# Shaping a helical minibinder against the Ecm29 N-terminal domain

The target was a proteasome component Ecm29 N-terminal domain-containing protein from Pancrustacea.

Target sequence: MATATDELTLLERVFYRIGSAETDEQLQSAVSKFLPPVLLKLSSQQDGVRKKVMELLIHINKRIKSRPLIQLPVESLLLQYQDPAASSFVTNFTIIYIKLGYPRLPIARQAELASSLVNSLEGKPQPHQDRLANL

Starting binder sequence: SDFARRIIDVLNEDQLEEYEEYLRDVEDTYEEIIENGLSDESRSELIDDKSDMVIYVVAAVMENSGDEELMQEIFDRMFGLN

Predicted structure:
Amino acid sequence: MATATDELTLLERVFYRIGSAETDEQLQSAVSKFLPPVLLKLSSQQDGVRKKVMELLIHINKRIKSRPLIQLPVESLLLQYQDPAASSFVTNFTIIYIKLGYPRLPIARQAELASSLVNSLEGKPQPHQDRLANL
Amino acid sequence: SDFARRIIDVLNEDQLEEYEEYLRDVEDTYEEIIENGLSDESRSELIDDKSDMVIYVVAAVMENSGDEELMQEIFDRMFGLN
């Protein structure tokens, strides 16, 4: 059972691991492992935990901007985004990292994901969505 | 107007300087798009600029006031333009 103090300690360890990564492989591994569960902590009832998450997200953004070739965990993030139980904060910030990660994917993978998203939307009655032009 | 003032009123002086730098980055990218047209590169740059700005400002509002409605409105109005 995690307490707020235990969660803050875990988040500080993640902060250290992101900051200490010296290679693309190390940073990509840390981001892939930790970004999805870090985003879930935005649903915490403890303001201190949520504030620490925001600090960590600022840190992560700086680190990934300096290394444009690393891959983000887009598939894991898509699963989180689609979870109807997720809080609006979790969903909103998960969208940000999906949009940041999508252009980094290999072109073939981008096309595959775009096709999959269109197929899931075509089963719904709605106006022409601005699907894939933004991706 | 009221939205921009609500943000400015929450930020301290150092945070406001950072916010203004993020705004300049976003505006510079929009100027590039207006002059040169939208490309995959400029679209990606705009997403990068906006995400940095939104995350910073939400973090600052959370730290200084905790105004949940303002934080949601920042996401909706500053990022959700795609």

All structures and binding effects described here came from computation, and none was measured.

## Nonpolar contacts along helices 3 and 4

The first mutant, M62W, was made on the starting design, which served as the template, meaning the best design so far. The binder's M62, in helix 3, lay against target R50, K51, M54 and F89. Predicted binding moved sharply downward relative to the template. The tryptophan reached target L42 but left K51, and binder E68 lost its salt bridge to target R50. A rigid double ring probably could not follow a surface that flexible methionine had fitted.

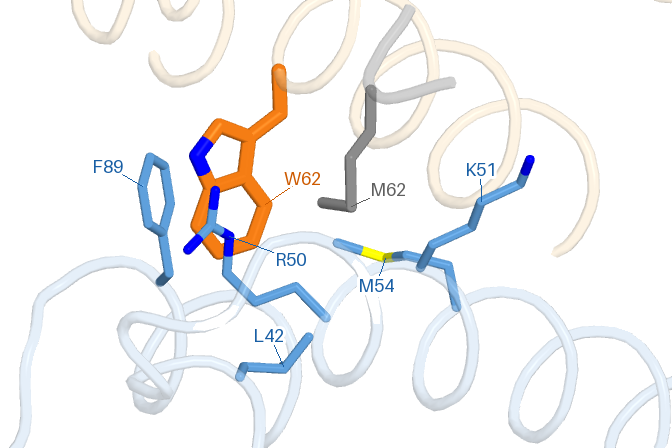
M62W is shown near target L42, R50, K51, M54 and F89, with the old side chain gray, the new one orange and the target's residues blue. In every panel, a dashed line is a polar contact in that particular model; the text follows the consensus of the predictions, so the two can differ.

V54A+F75Y edited both helices. Binder V54, in helix 3, only grazed target I96, while F75, in helix 4, rested on target N92 and I96. The mutant was flagged as probably far looser than the template. No reliable bound arrangement emerged, so there were no new contacts to read. Burying a tyrosine hydroxyl or shrinking the valine could each have been costly, but the effects could not be separated.

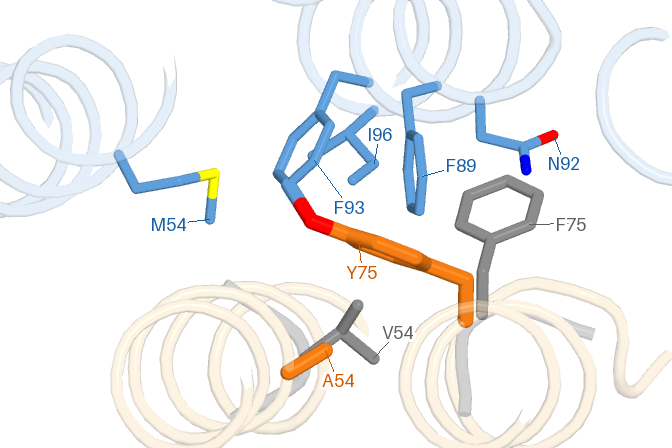
F75Y and V54A are shown with target M54, F89, N92, F93 and I96.

F79E replaced a helix 4 ring that lay across target I96 and K99. This binder was predicted to hold the target more loosely than the template did. The glutamate kept both neighbors and formed a salt bridge with K99, while binder Q72 and F75 picked up contacts. An exposed ion pair competes with water, and this one apparently did not repay the loss of aromatic surface over I96.

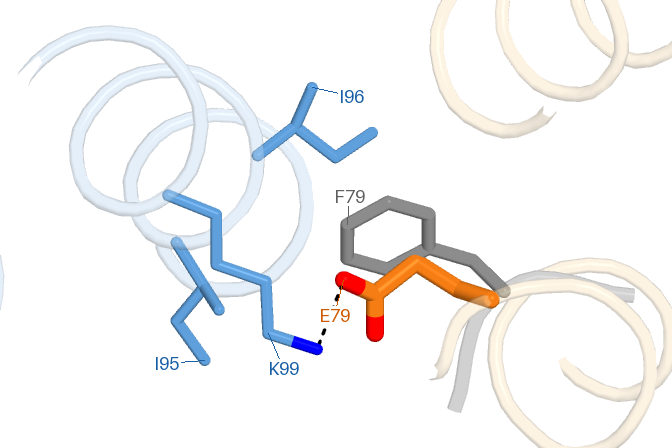
F79E is shown beside target I95, I96 and K99.

V54L enlarged the binder valine that had skimmed target I96. Of the template and the mutant, the better predicted binder was the template. The leucine did settle against I96, and hydrogen bonds appeared from binder Q72 to target S88 and from the backbone of binder G80 to target N134. These added contacts did not explain the decline.

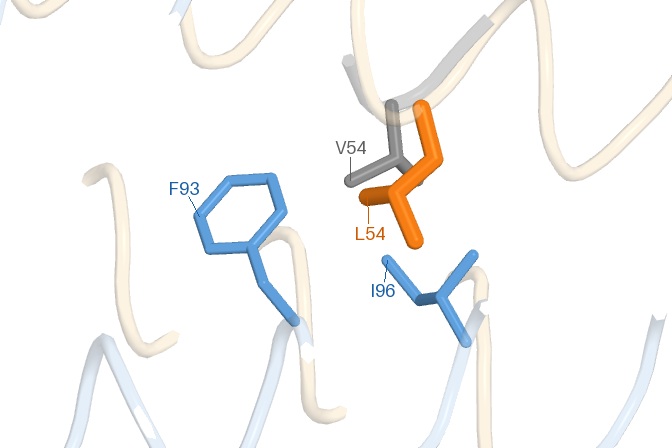
V54L is shown next to target F93 and I96.

## Positions facing P103, M54 and R104

S44M+A59K changed two helix 3 positions. Binder S44 had been just within reach of target P103, and A59 had touched target M54. The mutant's modelled grip tightened, and it became the template. The methionine lay against P103, while the lysine met target M54 and E55. Binder V58 and F75 also gained contact with target F89 and F93, respectively, although binder I55 left target I96 and binder E63 came near the like-charged target E55. Either longer side chain might have helped by covering more of the target.

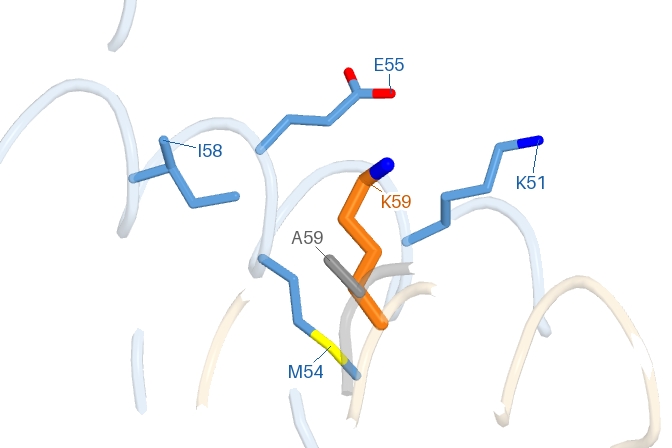
A59K is shown with target K51, M54, E55 and I58.

M44N then exchanged the binder methionine resting on target P103 for a smaller, polar residue. Computed binding moved neither up nor down to any clear degree, and M44 stayed. Asparagine made the same contact, which suggested that the position did not require a hydrophobic side chain.

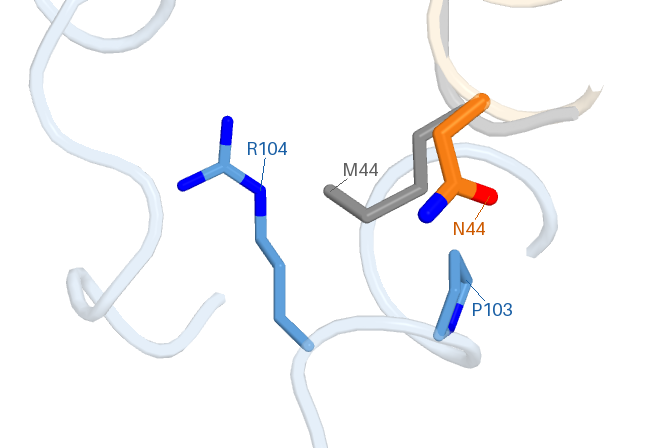
M44N is shown near target P103 and R104.

D48Q altered a helix 3 aspartate that had only marginal contact with target K65 and L100. The mutant registered as probably tighter than the template and replaced it. Glutamine lay along both residues and formed a hydrogen bond with target R104. Its extra methylene probably supplied the reach to cover the leucine and bring the amide to the arginine. That fit apparently mattered more than a negative charge, even among basic neighbors.

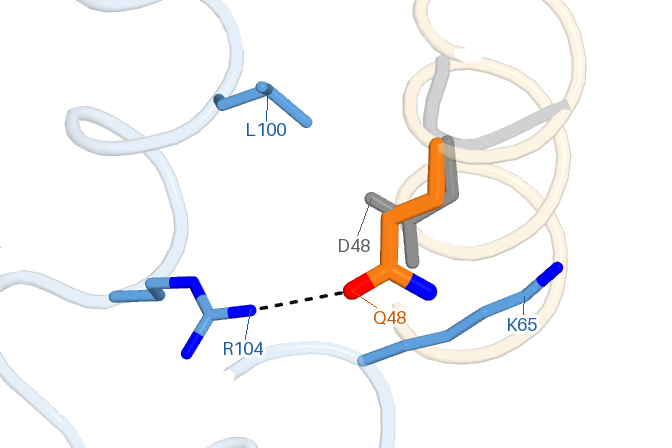
D48Q is shown among target K65, L100 and R104.

## The middle of helix 3 and the flanks of the interface

I55T lay in the middle of helix 3, where the binder's isoleucine contacted target L57, I58, F93 and Y97. With this edit the binder was expected to hold the target more tightly, and the mutant became the template. Threonine retained L57, I58 and F93 and formed a hydrogen bond with target N61, which binder D52 ceased to make. The site seemed to suit a small branched residue that offered a methyl group to the nonpolar side and a hydroxyl to the asparagine.

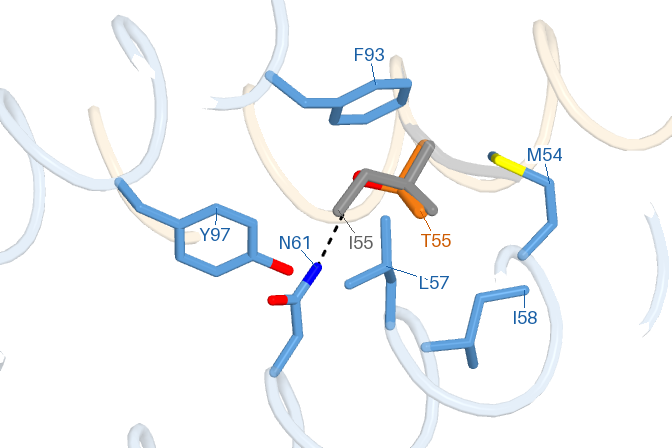
I55T is shown with target M54, L57, I58, N61, F93 and Y97.

Q48K+L81Y edited opposite flanks. Binder Q48 lay along target K65 and L100 and hydrogen-bonded to R104, while L81, in the binder's C-terminal loop, touched target N92, I95 and R131. Between template and mutant, the prediction favored the template by a wide margin. The mutant could not be placed on the target with confidence. A lysine between K65 and R104 would plausibly be repelled, and tyrosine might have crowded the leucine's site, but neither edit was tried alone.

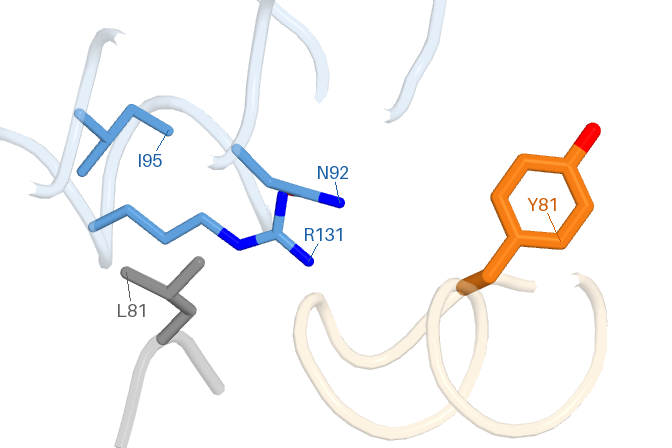
L81Y is shown near target N92, I95 and R131, with the mutant laid onto the earlier design's pose.

I47L moved the branch point of a helix 3 side chain that leaned on target K99 and L100. The predicted grip neither tightened nor loosened appreciably, and I47 was kept. Leucine only brushed K99, L100 and P103, and binder Q48 lost touch with L100. This edge of the interface apparently tolerated somewhat lighter packing.

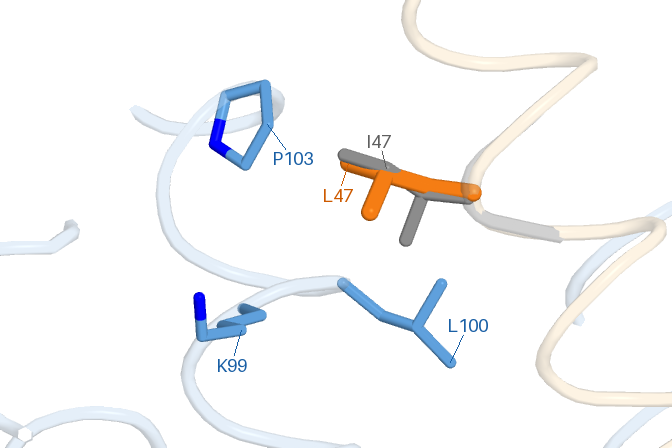
I47L is shown beside target K99, L100 and P103.

## The surface around F89, M54 and N92

M71R put a charge into helix 4, where the binder's methionine had covered target F89. Modelled binding moved steeply downward from the template. The arginine found no lasting partner, and the binder sat differently on the target. Binder Q48 lost its hydrogen bond to target R104, and binder D49 and D52 lost their salt bridges to target K65. Replacing a nonpolar contact with a strongly hydrated group probably unseated the binder, with effects reaching well beyond the edit.

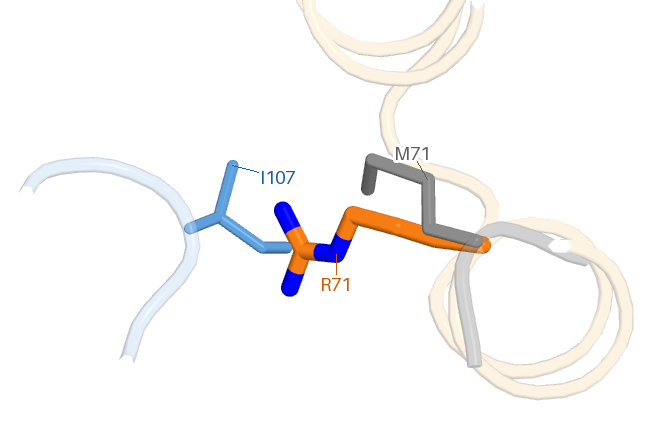
M71R is shown with target I107, the old binder having been laid onto the new pose.

T55S+K59I+E63M ran along helix 3. Binder T55 had contacted target L57, I58 and F93 and hydrogen-bonded to N61; K59 had touched target M54, E55 and I58; and E63 had met target K51. The combination was marked as probably much looser than the template. Serine lost the hydrogen bond and made only glancing contacts, isoleucine lay against target M54, I58 and F93, and methionine scarcely engaged. Binder D52 lost its salt bridge to target K65, while binder D25 gained one. Removing threonine's methyl group was a plausible cause, though the other edits could have contributed.

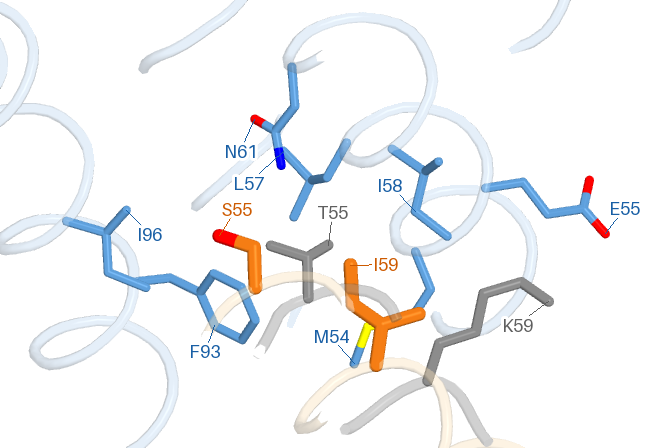
K59I and T55S are shown with target M54, E55, L57, I58, N61, F93 and I96.

Q72E charged a helix 4 side chain that hydrogen-bonded to target N92. The mutant was predicted to bind much like the template, and Q72 stayed. Glutamate kept the bond and added another to target S88. Any benefit may have been offset by the cost of drawing a carboxylate away from water.

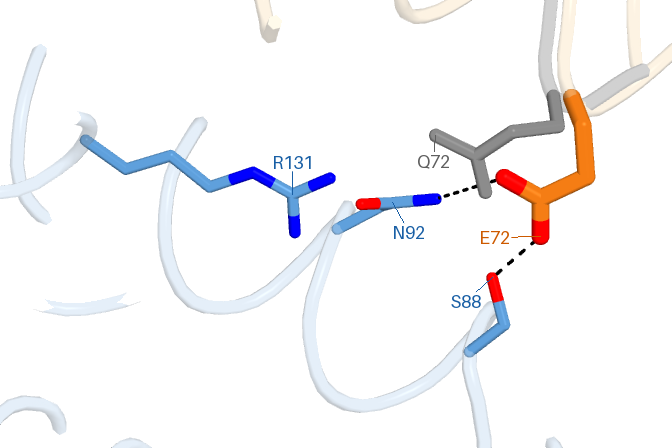
Q72E is shown near target S88, N92 and R131.

## The C-terminus and the contacts around I58 and L100

N82S shortened the binder's terminal residue, which had only a faint contact with target R131. Of template and mutant, neither was the better predicted binder, so N82 remained. Serine had no persistent contact with the target, suggesting that the asparagine had contributed little.

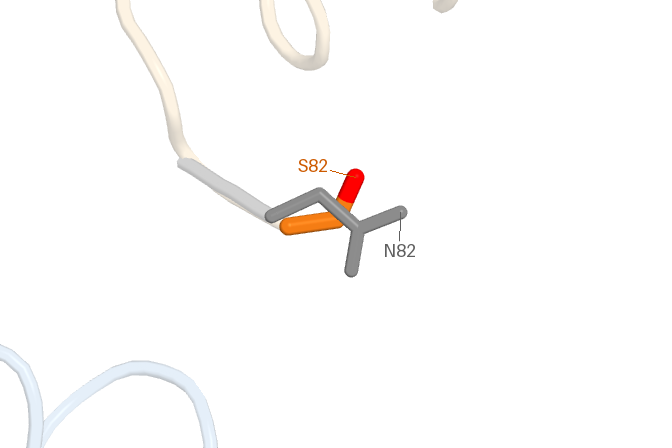
N82S is shown with no target residue close enough to be drawn.

S51A+Y56F+K59A returned to helix 3. Binder S51 had rested on target L100, Y56 had grazed target I58, and K59 had spanned target M54, E55 and I58. The computed grip tightened, and this mutant became the template. A51 still met L100, F56 still grazed I58, and A59 touched only M54, while binder E63 left target K51. No contact was gained, so the contacts did not explain the improvement. Alanine's preference for helices, or shedding a hydroxyl beside L100, might have helped, but no edit was isolated. The return to A59 did show that the lysine was not essential.

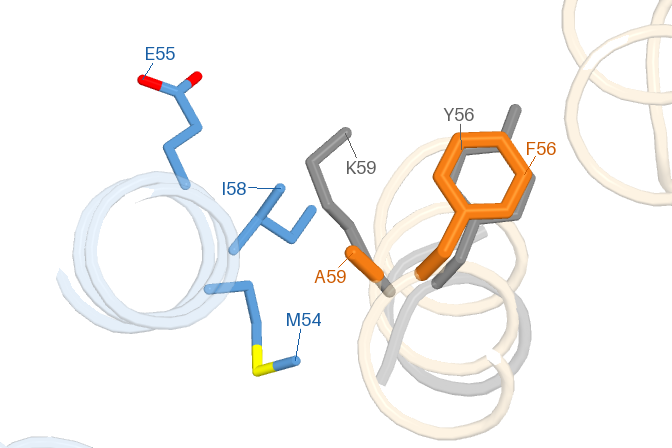
K59A and Y56F are shown with target M54, E55 and I58.

T55M+F75N+N82W spanned both helices and the terminus. Binder T55 had touched target L57, I58 and F93 and hydrogen-bonded to N61; F75 had lain among target F89, N92, F93 and I96; and N82 had no stable partner. Predicted binding moved far downward, and the template stood. The binder shifted position, with methionine meeting target M54, F93, I96 and Y97 but losing N61. Asparagine hydrogen-bonded to target S88 and N92 but left F93 and I96, and tryptophan reached target I96 and K99. Binder Q48 also lost its bond to target R104. The new contacts probably could not replace the central ring and the threonine's fit, although the share of each edit was unknown.

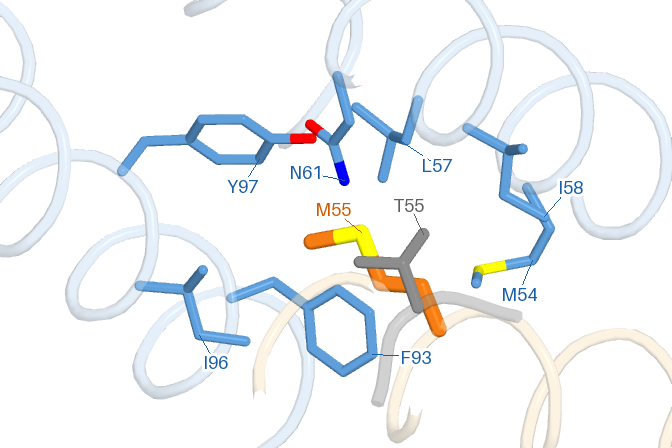
T55M is shown with target M54, L57, I58, N61, F93, I96 and Y97.

## What the target wants from a binder

The best design overall carried S44M+D48Q+S51A+I55T+Y56F, with position 59 back at alanine. It was predicted to bind far better than the starting design, through a confidently modelled interface.

Final binder sequence: SDFARRIIDVLNEDQLEEYEEYLRDVEDTYEEIIENGLSDESRMELIQDKADMVTFVVAAVMENSGDEELMQEIFDRMFGLN

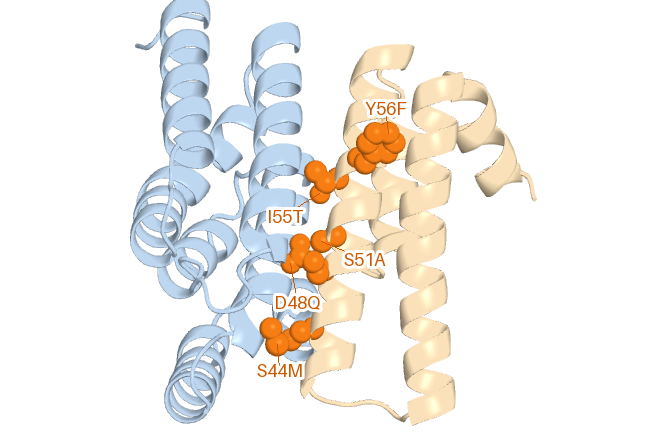
The whole final complex is shown with the target pale blue, the binder pale orange and the side chains that differ from the start as orange spheres.

The predictions favored nonpolar cover for target M54, F89, F93 and I96, supplied by binder V58, M62, M71, F75 and F79. Single edits supported methionine at 62 and 71, phenylalanine at 79 and the neighboring valine at 54. Phenylalanine at 75 also looked worth keeping, though it was changed only in combinations.

They favored polar groups with the right reach: threonine at binder position 55 for target N61, and glutamine at 48 for target R104. Binder D49 and D52 paired with target K65, and either glutamine or glutamate at 72 served target N92. Alanine at 51 and 59 and phenylalanine at 56 were favored as a set, while positions 44, 47 and 82 each tolerated an alternative.

The predictions disfavored extra bulk at binder positions 54 and 62, arginine at 71, glutamate at 79 and, less certainly, lysine at 48. A new salt bridge or hydrogen bond was no guarantee of tighter predicted binding, particularly when it came at the expense of nonpolar packing.